Q: The target is a bacterial MPN domain-containing protein.

Target sequence: MSYLENVEQVSIELTEGNSNEGKKKQTVITTYSLKIVKESSGKYDVSKKVSKPADAADIFRQVLDMEYLAEEVLAMATLDIKNKVIGIFEVSRGSLNSSIVHPREIFKRACLQNAASILLAHNHPSGDPAPSKEDINITGRLKECGKLLGIELLDHIILGENSRFVSLKEKGLL

Starting minibinder: GGLAERLARIAEAIERQVDNPEEPGGEDKILDALESEDVLEAFANLAENKRRGKPDDPEAQEQADRLERLVARARERRRRQ

Modelled complex:
């Protein structure tokens, strides 16, 4: 399922080449359908515009319930030019490392949504949001890819327990 | 295949350039991956969004400049083919 206020926009972007939208163009099927299979629509008590790291943390925490997950999950939010969320995606599951995190999967989705920038988040099931060396290295790689593509990585949020989080941007690690 | 596959190839070319900055021809491979007009229009629109959405932000303007140069170079290569 698509989320919130971005559902109609994304659907139009993906299907408007066909007014009957009958077969859903299934281009959605390879990338967008996997994330949209969580077809929920709901109103969340969070800001759609991301102005600060706490806004990003709130969105990931409430929309994806990330602080309660038993394994590490990397997620992405795509943003328009005004820093309003277009969509939210689970990118990968499992301990974060460079062999699992693929810039092509991140930026392919960002491009399909016409994103101007992206946010990343992942959880630490341990409850401790302190970044690992691998977290920092992966973030640096993705930042450089974003620079070349013109889709800025604004921040990487690490979610811990009790609503704690670390912003790599605030730590000077982005 | 389609648009998603073409975008994946661009992202792969970008990844290779980031991972191998010393290798010659990395930007040429990015330009080769910008192979269709629908992809080029998507990047041109992104550049326009940055110019119009953040007109006083020097970083956004630099990003728009970079995207416009890539699109122009890719279109020129396609005209020669």
């Amino acid at each position: 399922m698509s989320y919130l206020e971005n559902v109609e926009q994304v659907s139009i972007e993906l299907t408007e080449g066909n007014s009957n939208e009958g077969k859903k163009k299934q281009t959605v099927i390879t990338t967008y359908s996997l994330k949209i299979v969580k077809e929920s629509s709901g109103k969340y008590d969070v800001s759609k515009k991301v102005s600060k790291p706490a806004d990003a943390a709130d969105i990931f925490r409430q929309v994806l319930d990330m602080e309660y997950l038993a394994e590490e999950v990397l997620a992405m939010a795509t943003l328009d030019i005004k820093n309003k969320v277009i969509g939210i995606f689970e990118v990968s599951r499992g301990s974060l490392n460079s062999s699992i995190v693929h810039p092509r999967e991140i930026f392919k989705r960002a491009c399909l949504q016409n994103a101007a920038s992206i946010l990343l988040a992942h959880n630490h099931p341990s409850g401790d949001p302190a970044p690992s060396k691998e977290d920092i290295n992966i973030t640096g790689r993705l930042k450089e890819c974003g620079k070349l593509l013109g889709i800025e990585l604004l921040d990487h949020i690490i979610l811990g327990e009790n609503s704690r989080f670390v912003s790599l941007k605030e730590k000077g690690l982005l | 295949g389609g648009l998603a596959e073409r975008l994946a190839r661009i992202a792969e070319a970008i990844e290779r350039q980031v991972d191998n900055p010393e290798e010659p021809g990395g930007e040429d491979k990015i330009l080769d991956a910008l192979e269709s007009e629908d992809v080029l229009e998507a990047f041109a629109n992104l550049a326009e969004n940055k110019r119009r959405g953040k007109p006083d932000d020097p970083e956004a303007q630099e990003q728009a400049d970079r995207l416009e140069r890539l699109v122009a170079r890719a279109r020129e290569r396609r005209r020669r083919q």

A: Every structure and binding effect here comes from computation rather than measurement.

Q: The first trial is R66->N, in the binder's helix 4. How does it fare?

A: It ranks lower than the starting design. R66 only grazes the target's K147 and L148, yet with asparagine the complex can no longer be modelled with confidence. Such faint contacts don't explain the result.

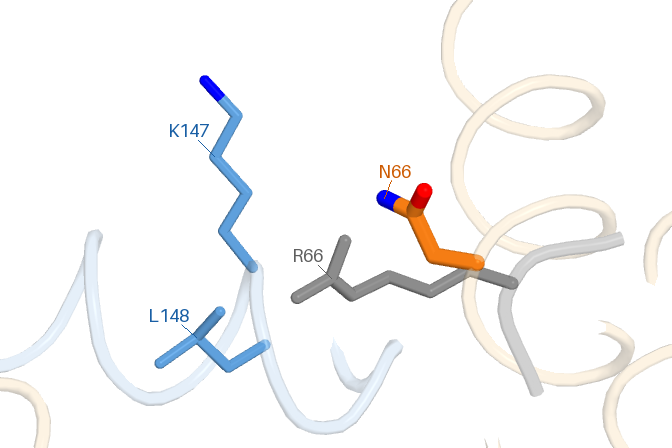
R66->N near the target's K147 and L148, with the old side chain in gray, the new one in orange and target residues in blue. Throughout, dashed lines are the polar contacts of just the one model drawn; the text goes by what most predictions agree on, which may be fewer bonds.

Q: What about the next residue, with L67->M?

A: That is far inferior by the score. The binder's L67 rests against G150, in a target loop, while the methionine variant has no reliable placement. Glycine leaves its backbone exposed, and a compact, branched leucine may cover it better than a flexible chain does.

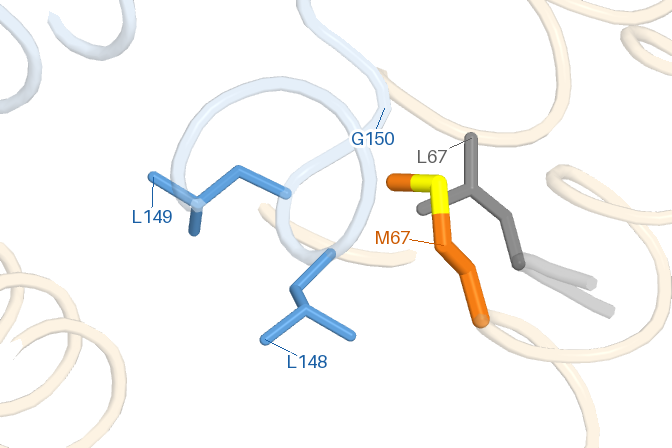
L67->M beside the target's L148, L149 and G150.

Q: In helix 1, what does Q17->L do?

A: It ranks far worse. The binder's Q17 lies against the target's L148, so another leucine might seem a natural partner. But the variant's pose is uncertain, and the original contact doesn't reveal why.

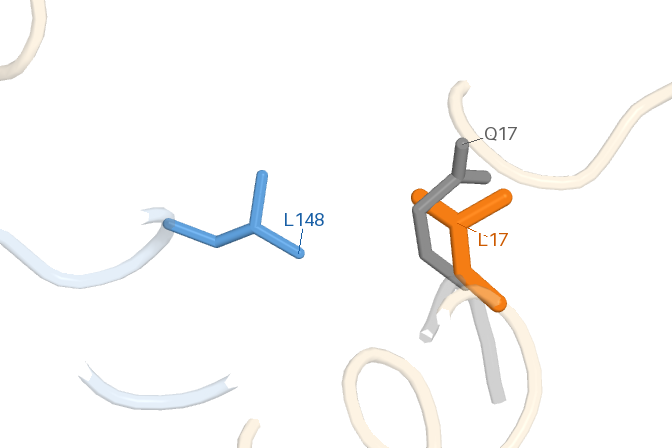
Q17->L next to the target's L148.

Q: And L67->Q?

A: This design underperforms badly in silico. A polar amide replaces the hydrocarbon that meets the target's G150, and no dependable complex emerges. The loss of nonpolar packing may contribute.

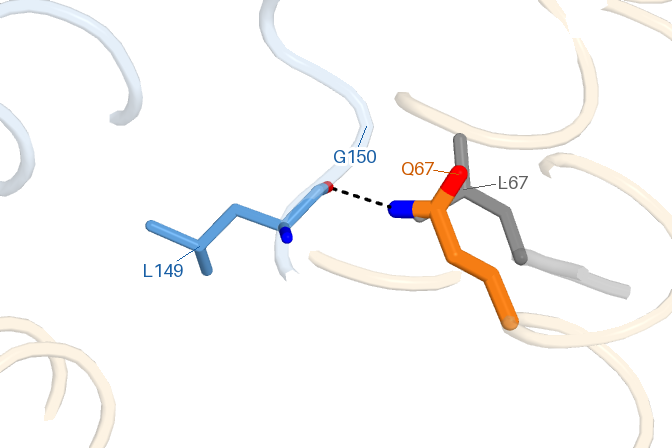
L67->Q with the target's L149 and G150.

Q: How does L67->K compare with the starting design?

A: It is predicted to bind much more weakly, again without a trustworthy pose. Lysine would bring a charge to where leucine covers the target's G150. Since uncharged replacements also fare poorly, I would suspect the loss of leucine's shape more than the charge alone.

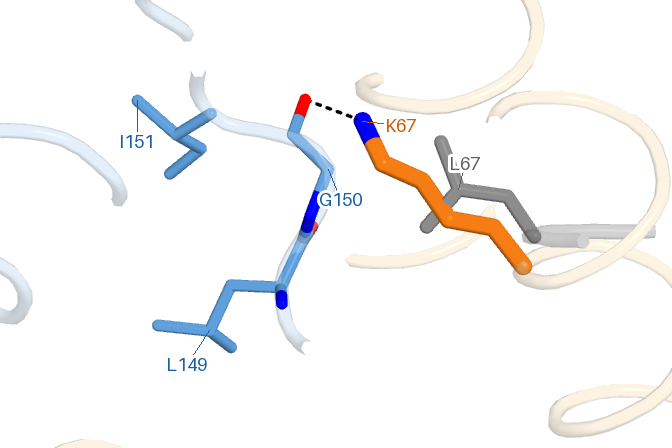
L67->K near the target's L149, G150 and I151.

Q: What happens with N49->Q, in helix 3?

A: It ranks higher and becomes the incumbent. The binder's N49 only brushes the target's I81, whereas Q49 forms a hydrogen bond with the backbone of N114, in a target loop. Glutamine carries the same amide one methylene farther out, which probably supplies the necessary reach.

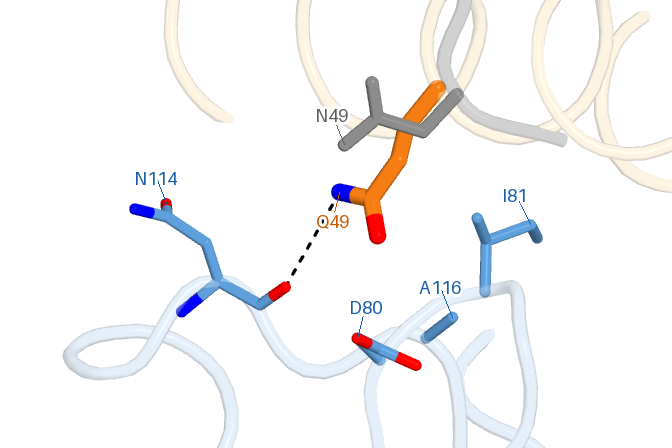
N49->Q among the target's D80, I81, N114 and A116.

Q: With Q49 carried forward, what does V18->I do?

A: The design is far inferior to the incumbent by the score. The binder's V18 sits against E144 and C145 on a target helix. Isoleucine adds just one carbon, yet the placement becomes unreliable. The site may be too snug for it, though an uncertain model cannot show a clash.

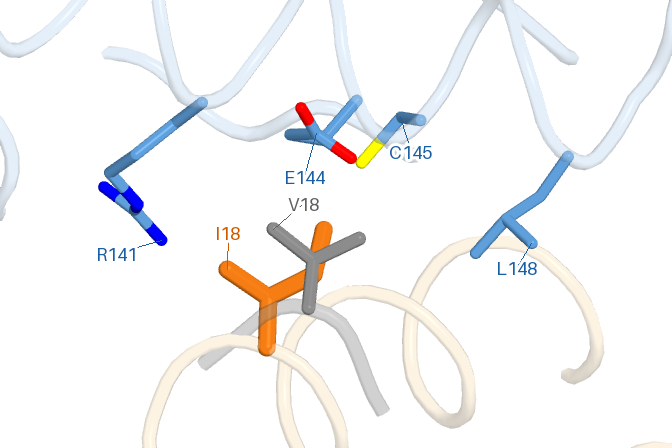
V18->I facing the target's R141, E144, C145 and L148.

Q: Does N45->R, in helix 3, make a difference?

A: It ranks about level with the incumbent and is not kept. Neither asparagine nor arginine makes lasting contact with the target, so the added length and charge apparently find no partner.

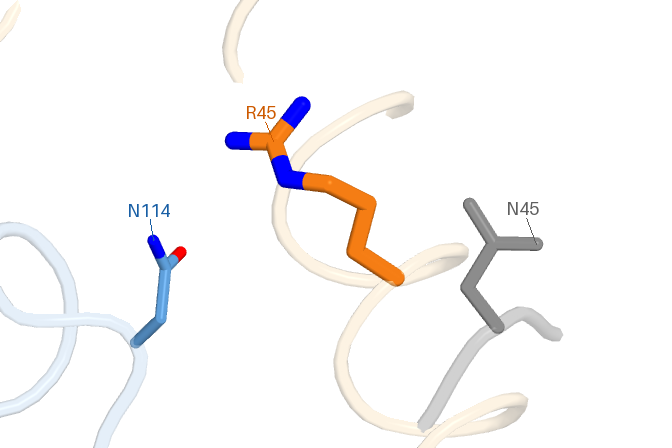
N45->R near the target's N114.

Q: What comes of D19->Y, in helix 1?

A: Predicted binding is much weaker. The binder's D19 forms a salt bridge with the target's R141, which a neutral tyrosine cannot maintain. The variant gives no convincing pose, and losing that charge pair is a plausible cause.

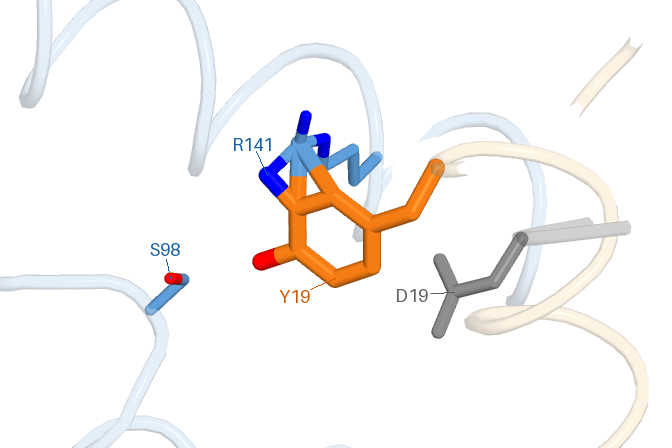
D19->Y with the target's S98 and R141.

Q: Earlier in that helix, how does A11->V do?

A: It outperforms the incumbent by a wide margin in silico and takes its place. Alanine touches only the target's R104, while valine also reaches P103 and F107. Its added methyl groups seem to fill a largely nonpolar space that alanine leaves open. Elsewhere, the binder's E12 gains a salt bridge with R104, and its K50 loses a hydrogen bond to the target's A116 backbone.

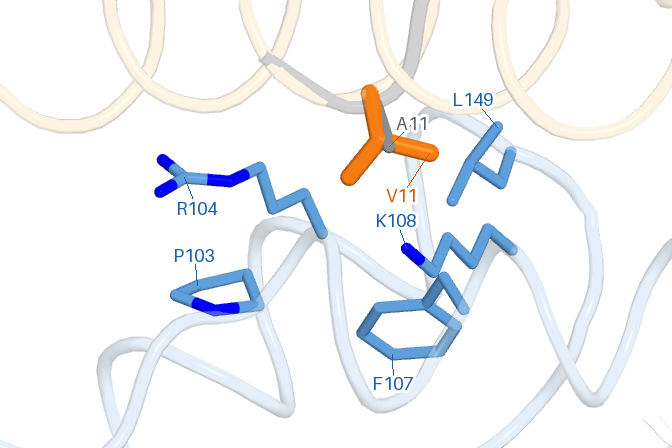
A11->V among the target's P103, R104, F107, K108 and L149.

Q: The incumbent now has V11 and Q49. What about I14->V?

A: It ranks better, so V14 is carried forward too. Both residues nestle against the target's C145, L148 and L149, and the binder's L67 regains the contact with G150 seen in the starting design. Valine keeps the branched, hydrophobic character with one carbon fewer, which may let the binder seat more comfortably.

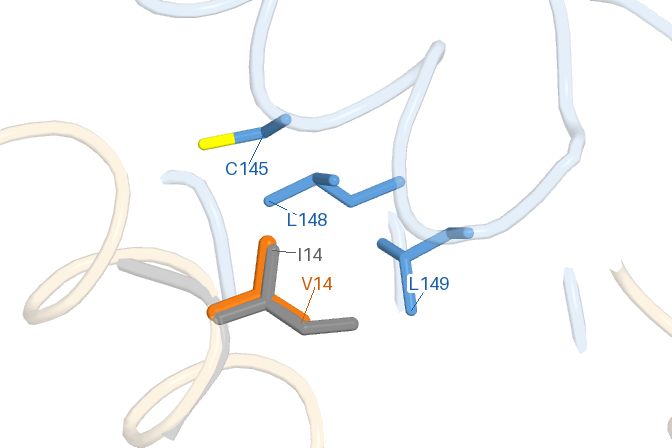
I14->V against the target's C145, L148 and L149.

Q: How does L67->Q fare on this incumbent?

A: It ranks lower, though the drop is milder than in the starting design. Like leucine, Q67 lies against the target's G150, and it adds hydrogen bonds to the backbone of L149 and G150. Meanwhile, the binder's L46 trades its contact with G150 for one with N114. The new bonds may not repay the cost of stripping water from the amide and disturbing the nearby packing.

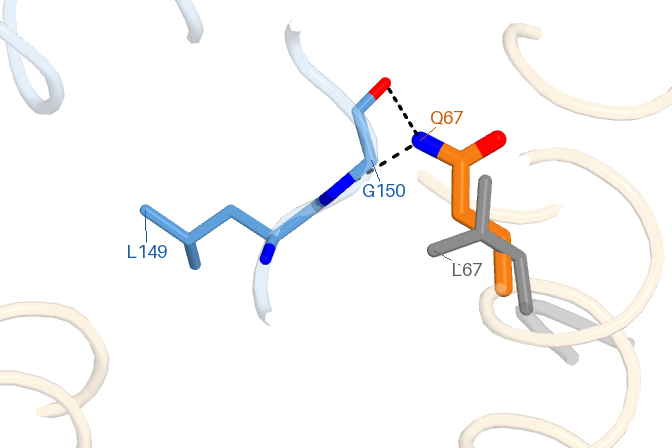
L67->Q beside the target's L149 and G150.

Q: And L67->A?

A: It is predicted to bind more weakly. Leucine reaches the target's G150, but alanine makes no persistent contact. With small, polar, charged and flexible replacements all behind it, leucine's combination of size, shape and hydrophobicity seems to be what matters.

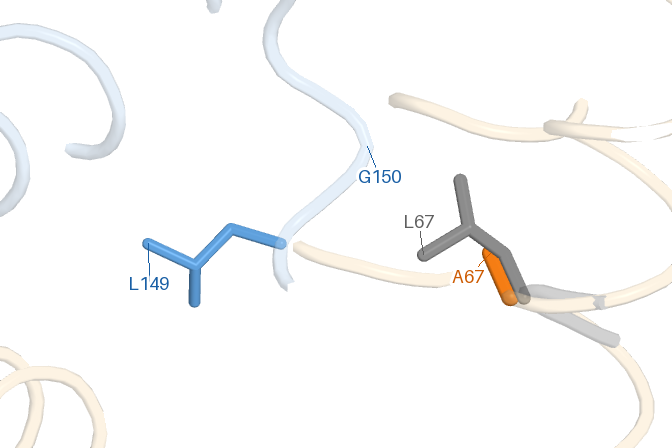
L67->A near the target's L149 and G150.

Q: What does Q17->F give?

A: It is roughly equal by the score, so Q17 stays. Phenylalanine leans on the target's L148 just as glutamine does. Together with the leucine trial, made on the starting design, this suggests that extra hydrophobicity here brings no benefit in itself.

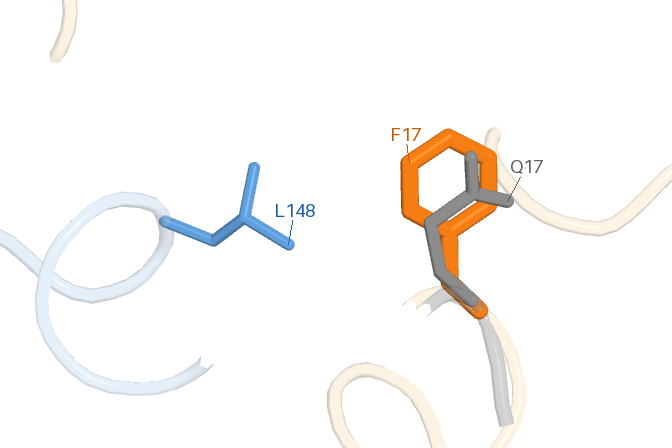
Q17->F alongside the target's L148.

Q: What about D19->F?

A: It underperforms the incumbent in silico. The ring lies against the target's P103 and R141, replacing aspartate's salt bridge with R141. The binder's E15 also loses its bridge to that arginine, and Q17 loses contact with the target's L148. New packing, of binder A4 against target L112 and binder V18 against target R141, apparently cannot compensate. Both aromatic substitutions at this position point to R141 preferring an acidic partner.

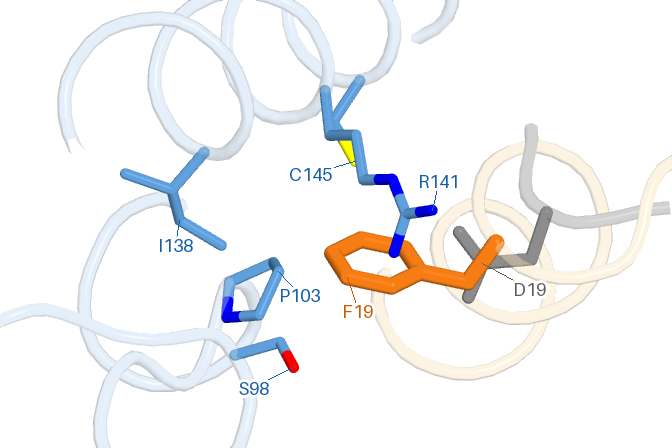
D19->F among the target's S98, P103, I138, R141 and C145.

Q: In helix 3, how does L46->M turn out?

A: It ranks worse. The binder's L46 rests on the target's G150, while methionine meets I151 instead. As at position 67, a branched leucine may fit this loop better than a more flexible side chain.

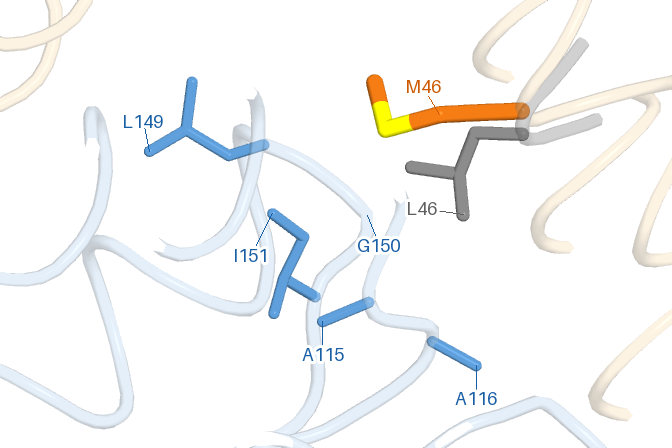
L46->M near the target's A115, A116, L149, G150 and I151.

Q: And its neighbour, with N45->Q?

A: Predicted binding is essentially unchanged, and N45 remains. Neither amide engages the target consistently. The same lengthening helps at position 49, presumably because a target backbone group lies within reach there.

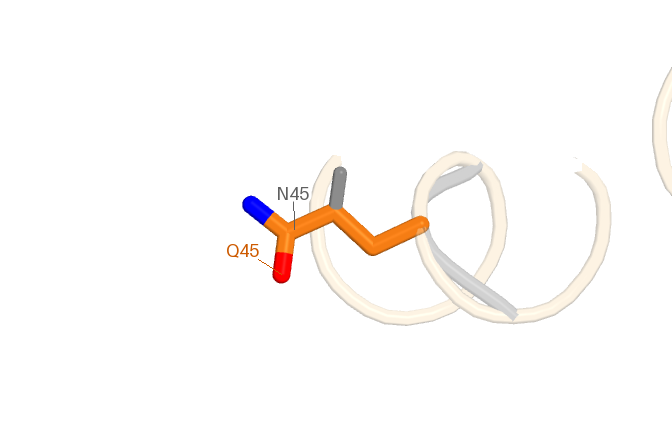
N45->Q with the old binder laid onto the new pose and no target residue close enough to draw.

Q: What does R52->K do, farther along helix 3?

A: It performs about the same in silico and is not adopted. The positive charge is preserved, and neither side chain has a stable contact with the target, so the interface has little reason to respond.

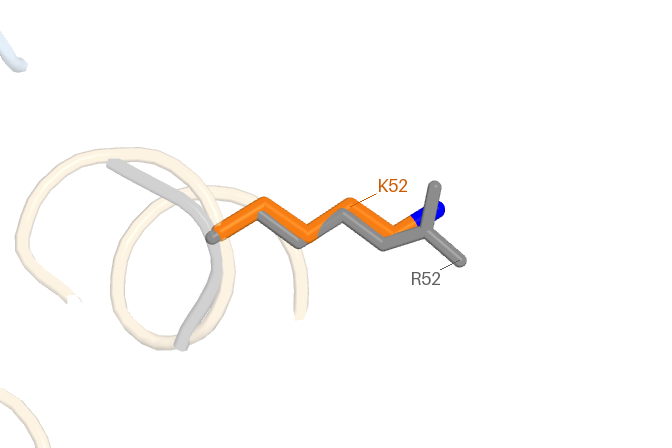
R52->K, with no target residue near enough to be drawn.

Q: Which design is best overall?

A: The one carrying A11->V + I14->V + N49->Q. It ranks far higher than the starting design, and its interface is modelled with confidence. Each substitution improves the ranking when added on its own to the incumbent, with A11->V making the largest step.

Final sequence: GGLAERLARIVEAVERQVDNPEEPGGEDKILDALESEDVLEAFANLAEQKRRGKPDDPEAQEQADRLERLVARARERRRRQ

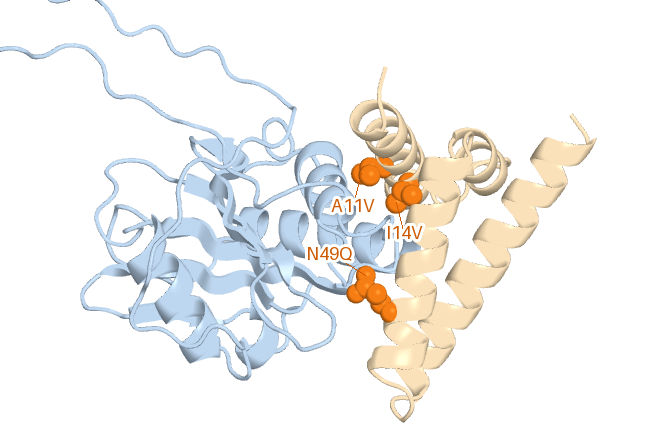
The whole final complex, with the target in pale blue, the binder in pale orange and the side chains that differ from the start as orange spheres.

Q: So what does this target want from a binder?

A: The predictions favor a helix with closely sized hydrophobic side chains laid across the target's helices. On the binder, V11 meets the target's P103, R104, F107 and L149, V14 meets C145, L148 and L149, and V18 meets E144 and C145. Valine beats the smaller alanine at position 11 and the larger isoleucine at 14 and 18, so fit seems to count for more than bulk. The binder's L3, L7 and F43 extend this packing around the target's C111, L112 and L149, although no trial varies them.

Beside that core, the models favor acids facing the target's arginines: binder E12 and E15 pair with R104, and E15 and D19 with R141. At the target's loops, they favor leucines at binder positions 46 and 67 against G150, and a glutamine at 49 that reaches the N114 backbone. The binder's K50 adds a hydrogen bond to the G150 backbone.

The predictions argue against aromatics in place of D19, against replacing either leucine at G150, even to gain hydrogen bonds, and against leucine at 17 or asparagine at 66. The substitutions tried at binder positions 45 and 52, which lack steady target contacts, are expected to make little difference.